# Designing a helical minibinder for UPF0235 protein BHW56_01470

The site on UPF0235 protein BHW56_01470, from Alphaproteobacteria, mixes nonpolar side chains with charged ones across several strands and loops. A binder must cover the former without leaving the latter stripped of water and unpaired. Here an 84-residue minibinder is altered stepwise, each mutant being compared with the best so far, the working design. All structures and binding effects are inferred by computation, not observed.

Target: MFYDTVAEGYVLRIRVTPNASKCGVSGTFSDSIGAVFLKISLISVPEKGKANQELIKYLAKTLHENKGSFSLLSGETDRCKKIFLQTAHSPETEEKLRQMEKMS

Starting binder: HEFSRSELYRQIRKFMQKIMRRIRKELRKNGGSKASIKKIRKEAFRELKRELRKNLKDSEEDDEIILAFINEFFELLREMERGQ

The two are predicted to dock like this:
């Protein structure tokens, strides 16, 4: 799965594809040690936090969470990013996260 | 990036200990006001995130480290708040 449950929320593994024609989930990516990333296409060019801002905006909308609940843990300038979602654990949120892996 | 996992844990744990000492000091001074705790938590978590970003930028095996330190950070904060 592209996410892990932690204290006070979830850590999400995201691989971004900038310069896309549409914003959205475009599949999954596995790295060399088998970690699963959710691929997300973004319209923004890959510069100076624009892609990161668009990514957080997309995640907040899709998961029905405030933008302020998301923060970048790693990958500020990399396509492979780890994002912390600070929210109460719920089966509804976990179902939304699982459904995102099926979007394409 | 050539850090062994034990070196990474040691460096980040030292950083965590420094943050926690600062939080304890502020809690004793301020009597644990709700606003003071919230500000200190926010600043401390920002600093932890920055330290993680510095040390884990190019390692695919860093998931365990990230998960462990986020869990430890919030566990230690909860313990300090209960001890008030």
């Amino acid at each position: 799965m592209f996410y892990d449950t932690v204290a006070e929320g979830y850590v999400l593994r995201i691989r971004v594809t900038p310069n896309a024609s549409k914003c959205g989930v475009s599949g999954t990516f596995s790295d060399s040690i088998g970690a699963v990333f959710l691929k997300i296409s973004l319209i923004s060019v890959p510069e100076k936090g624009k892609a990161n801002q668009e990514l957080i905006k997309y995640l907040a909308k899709t998961l029905h969470e405030n933008k302020g609940s998301f923060s970048l843990l790693s990958g500020e300038t990399d396509r492979c990013k780890k994002i912390f979602l600070q929210t109460a654990h719920s089966p509804e949120t976990e179902e939304k996260l699982r459904q995102m892996e099926k979007m394409s | 990036h050539e850090f062994s996992r034990s070196e990474l844990y040691r460096q980040i744990r030292k950083f965590m200990q420094k943050i926690m000492r600062r939080i304890r000091k502020e809690l004793r001074k301020n009597g644990g006001s709700k606003a003071s705790i919230k500000k200190i938590r926010k600043e401390a978590f920002r600093e932890l995130k920055r330290e993680l970003r510095k040390n884990l930028k190019d390692s695919e095996e860093d998931d365990e480290i990230i998960l462990a330190f986020i869990n430890e950070f919030f566990e230690l904060l909860r313990e300090m708040e209960r001890g008030q």

Replacements always refer to the binder.

## Helix 3 and the preceding loop

Once D62S+D63E is in the sequence, predicted affinity is lower. Binder D63, in helix 3, originally forms salt bridges with target R13 and K82, while loop residue D62 grazes K82. The mutant cannot be placed reliably, so whether the longer acid or the lost charge matters is unresolved.

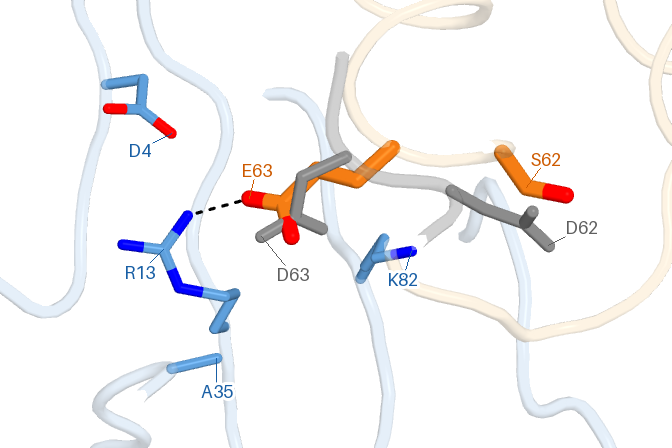
D62S+D63E near target D4, R13, A35 and K82, with old side chains gray, new ones orange and target residues blue. Only one of the repeated predictions is pictured each time, with dashes for its possible hydrogen bonds; the text goes by what most predictions agree on, which may be fewer bonds.

Variant D63Y+L67H has decreased computed affinity relative to the working design. It removes the charge at 63 and puts a polar ring where binder L67 lies against target D4, V6 and V11. Either could be costly, but the model gives no dependable arrangement to inspect.

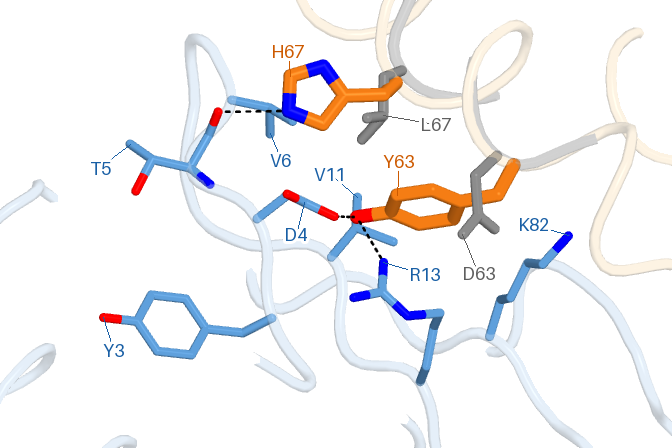
D63Y+L67H near target D4, V6, V11, R13 and K82.

Adding S59Q+I70V should make binding weaker. Binder S59, in the loop, has no persistent contact, whereas I70 rests on target V6, L73 and F84. The smaller valine may underfill this patch, although the mutant's placement is uncertain.

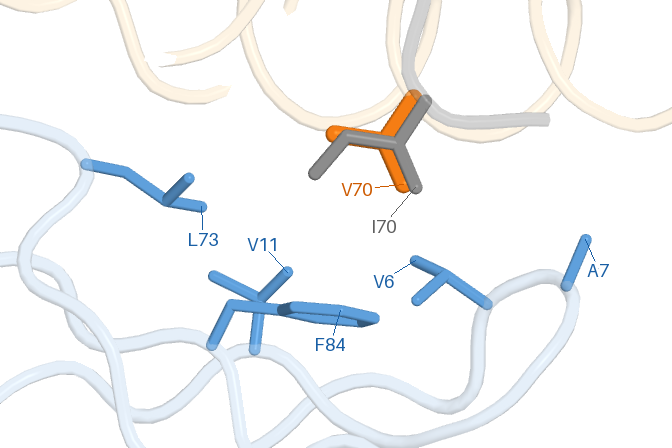
I70V near target V6, V11, L73 and F84.

The R46K+E61D variant shows improved predicted binding and becomes the working design. Binder position 46, in helix 2, makes no lasting contact either way. In the loop, E61 only brushes target I33, but D61 settles against it, and binder D62 gains a salt bridge to target K82. The shorter acid may help seat the loop.

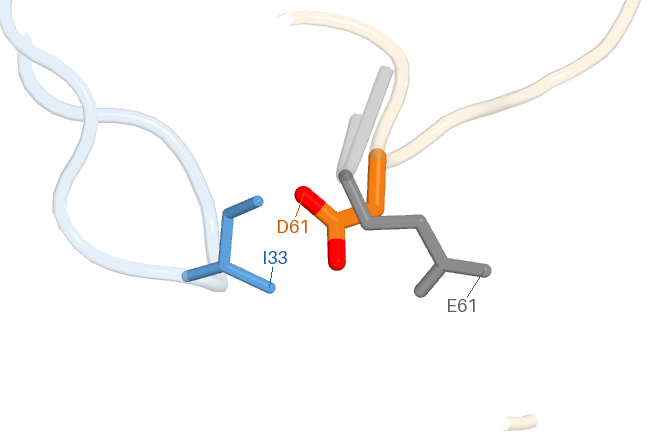
E61D beside target I33.

## Helix 2 and the strand around target L73

With R53Y+L67V in place, affinity is expected to be lower. Binder R53, in helix 2, hydrogen-bonds to the backbone of target L72, lies on L73 and pairs with E76. Tyrosine retains only packing on E76, while binder V67 no longer reaches target V11. Reduced coverage of the strands is a plausible cause.

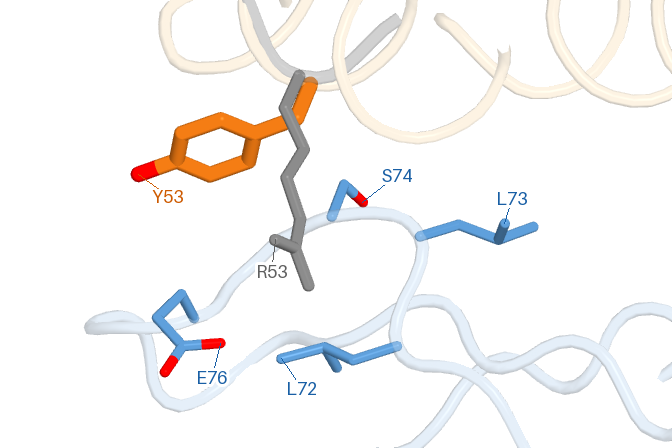
R53Y near target L72, L73, S74 and E76.

For F15Q+K42R+R53M, modelled affinity increases, and all three replacements are kept. Binder positions 15 (helix 1) and 42 (helix 2) form no stable contacts before or after. M53 gives up the salt bridge but lies along target L72 and L73, with a main-chain hydrogen bond to L73. A flexible nonpolar chain appears to suit this strand, though its effect is not isolated.

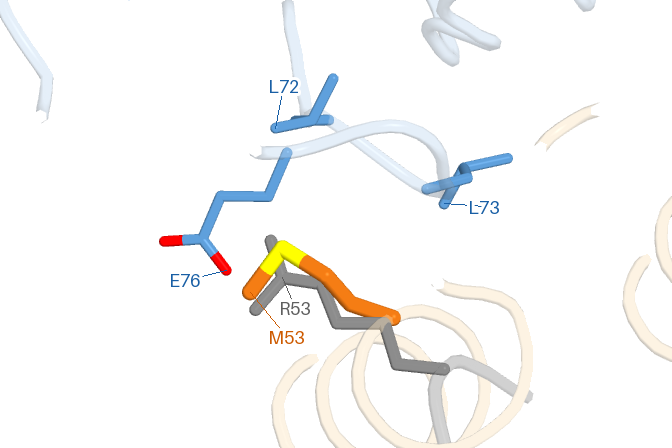
R53M near target L72, L73 and E76.

Adding L52P+I66S should make binding much weaker. Binder L52 only skims target L73, but proline tends to break a helix. In helix 3, serine removes the bulk with which I66 covers target V11, L73 and K82. Both could contribute, and no trustworthy complex emerges.

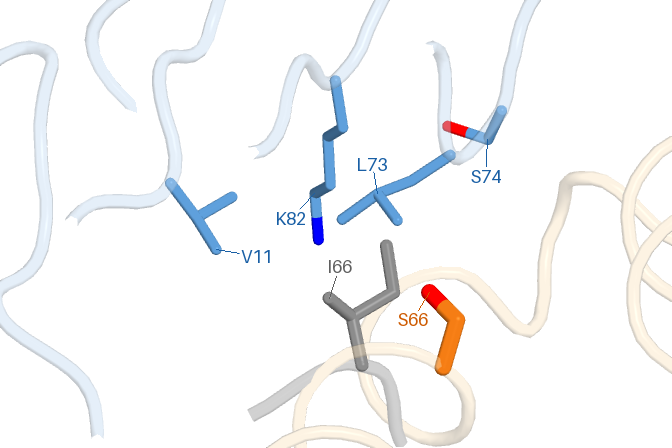
I66S near target V11, L73, S74 and K82.

The K49A+R78N variant shows improved computed binding and is carried forward. Binder K49 hydrogen-bonds to target S71 and leans on L73, whereas alanine makes only glancing contact. At 78, in helix 3, an arginine by now unengaged becomes an asparagine that grazes target E8. Binder F74 regains contact with target F84, so trimming the lysine may let the helices settle better.

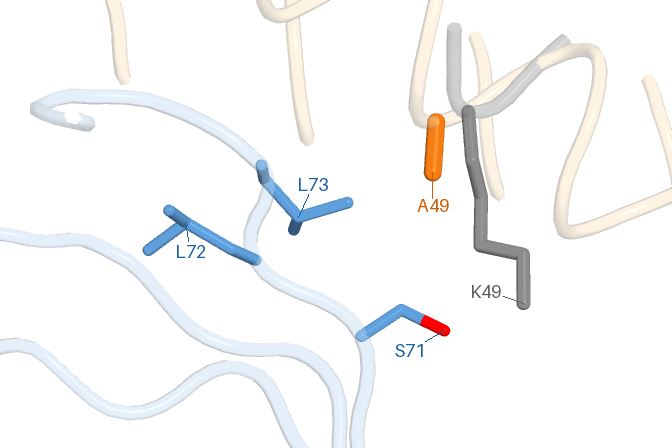
K49A near target S71, L72 and L73.

Once F45W+M53Q is present, predicted affinity is higher, and the pair is retained. In helix 2, W45 preserves phenylalanine's packing on target L73 and F84 and adds a hydrogen bond to S71, a dual role that suits an indole ring. Binder Q53 trades methionine's strand contacts for a hydrogen bond to target E76, and binder D58 engages target G75, E76 and T77. The gain cannot be assigned to either replacement alone.

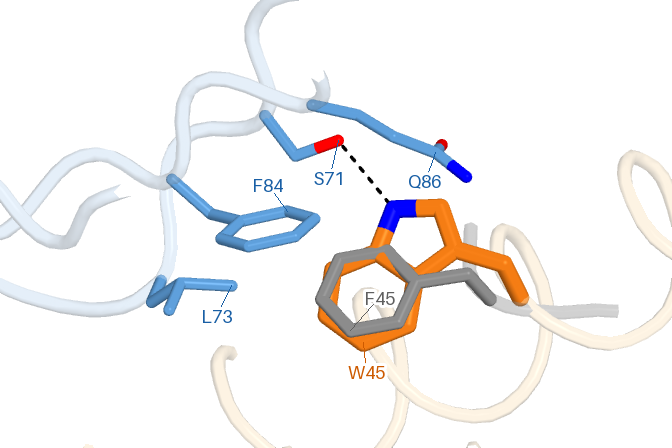
F45W near target S71, L73, F84 and Q86.

Variant Q53L+L67I has increased modelled affinity and becomes the working design. Binder L53 loses glutamine's hydrogen bond but spans target L72, L73, S74 and E76, restoring the main-chain bond to L73. Binder I67 keeps target D4 and V6 but releases V11, suggesting that this contact is dispensable. In the binder loop, D58 lets go, L56 bonds to the backbone of target G75, and S59 engages target S74 and C80. The closer fit along the strand probably helps.

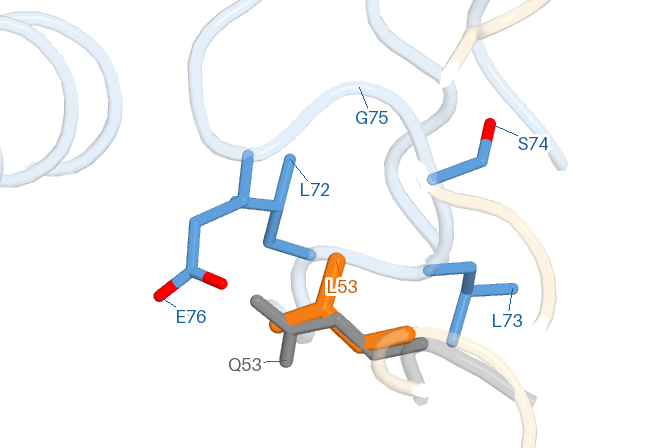
Q53L along target L72 to E76.

## Outer positions and the interface rim

Adding Q11E+E79Q should leave binding about the same, so the working design stands. Neither binder position, in helices 1 and 3 respectively, holds a contact before or after, which fits the indifference to moving a charge.

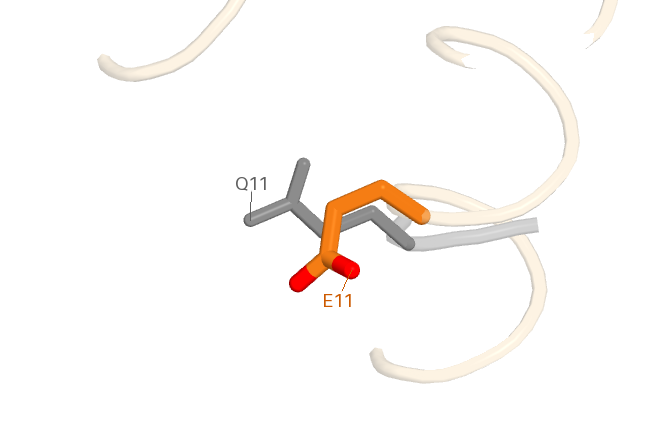
Q11E, with no target residue close enough to be drawn.

The R41K+L76N variant shows essentially unchanged predicted binding and is not adopted. In helix 2, K41 drops arginine's salt bridge to target E8, while binder position 76 stays out of the interface. Binder F74 also leaves target A7. These rim contacts seem to contribute little, perhaps because water competes for them.

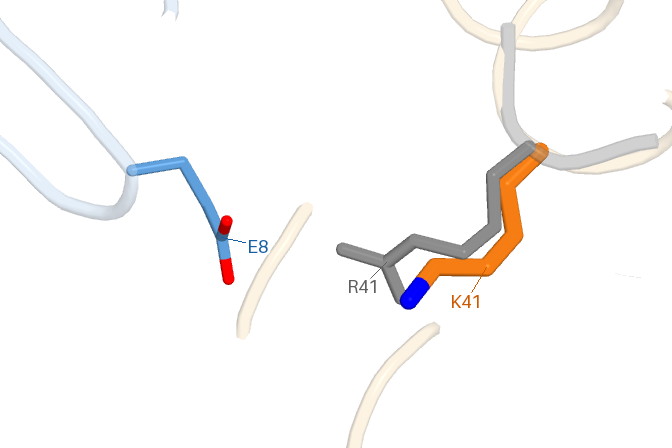
R41K near target E8.

## Position 53 and its neighbors

With Q17A+K34P+L53M in the sequence, expected affinity is about unchanged, and the working design stays. Binder positions 17 and 34 do not engage the target. M53 loses target S74 but reproduces leucine's other contacts, including the main-chain bond, as befits a similar nonpolar chain.

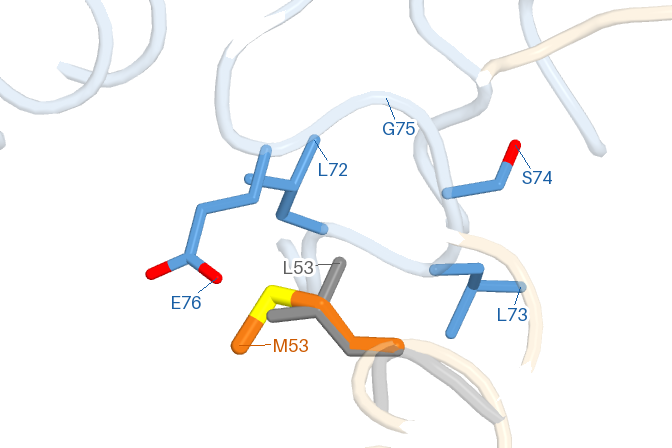
L53M along target L72 to E76.

For L52I+L53M, computed affinity decreases. Binder I52 skims target L73 just as leucine does, but M53 now lacks both the main-chain bond and the contact with target S74. Binder L56 and S59 lose their hydrogen bonds, and D58 returns to target E76 and T77. Since methionine is tolerated in the preceding mutant, the β-branched isoleucine may be disturbing the helix and adjoining loop.

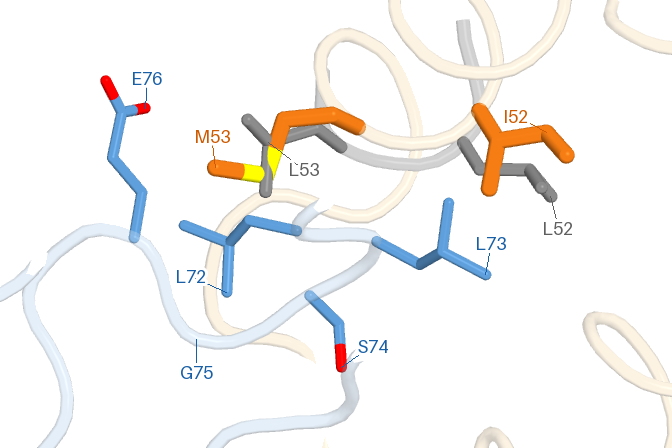
L52I+L53M along target L72 to E76.

Adding R41K+L53M should make little difference to binding, and neither is kept. The salt bridge to target E8 again disappears. Binder M53 loses packing on target L73 and S74 but keeps the main-chain bond, while binder S59 shifts from target K81 to the backbone of C80. The result supports methionine as a workable alternative.

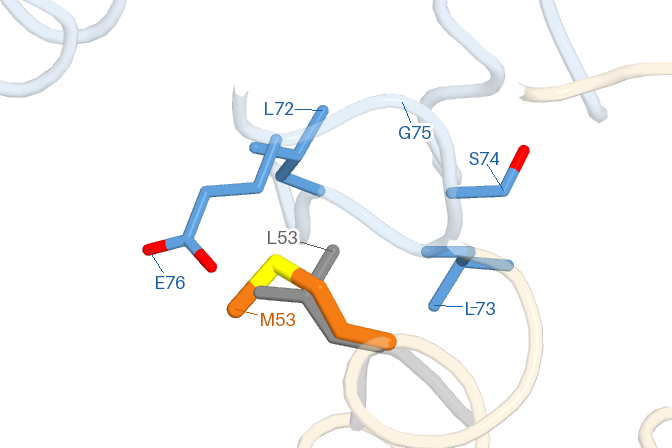
L53M beside target L72, L73, S74, G75 and E76.

## Contacts across helices 2 and 3

The R42N+D63W+F74M variant shows reduced predicted binding. Binder position 42 exchanges a light touch on target G68 for a hydrogen bond to Q86. W63 spreads over target D4, V11, L12, R13 and K82 but forfeits the salt bridges, and M74 loses target F84. Binder W45 also moves from target S71 and L73 toward E8 and Q86. The new contacts apparently fail to offset the lost charge pairing and aromatic packing.

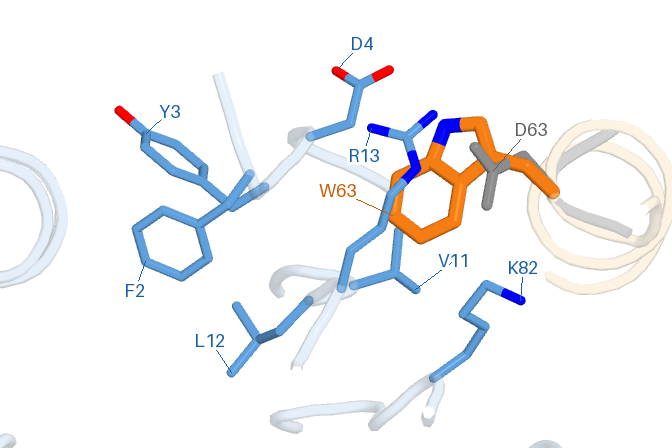
D63W near target D4, V11, L12, R13 and K82.

## What the site favors

The best design is the one reached with Q53L+L67I. It differs from the start by F15Q+K42R+F45W+R46K+K49A+R53L+E61D+L67I+N78 in place of R78, has a confidently modelled interface, and is predicted to bind far better.

Final binder: HEFSRSELYRQIRKQMQKIMRRIRKELRKNGGSKASIKKIRREAWKELARELLKNLKDSEDDDEIIIAFINEFFELLNEMERGQ

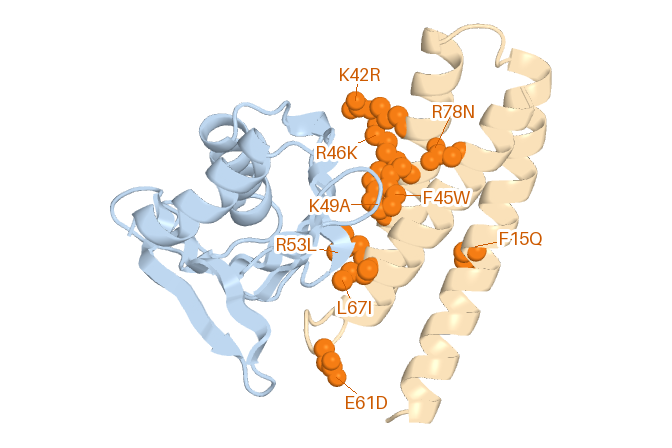
The final complex, with the target pale blue, the binder pale orange and side chains that differ from the start as orange spheres.

The predictions favor nonpolar cover over target V6, V11, L73 and F84, supplied by isoleucines at binder positions 66, 67 and 70 and aromatic rings at 45 and 74. Tryptophan at 45 also reaches target S71, and a small residue suffices at 49. Position 53 suits leucine or methionine lying along the strand and bonded to the backbone of target L73.

In the binder loop, the favored arrangement has backbone bonds from 56 and 57 to target G75, serine at 59 bonded to target S74, and aspartate at 61 against target I33. Aspartate at 62 pairs with target K82, and aspartate at 63 with both R13 and K82, despite nearby target D4. The salt bridge to target E8 appears optional.

Because replacements come in groups, the cautions are inferences. The predictions argue against replacing binder D63, shrinking 66 or 70, putting histidine or valine at 67, tyrosine at 53 or methionine at 74, and placing proline or isoleucine at 52.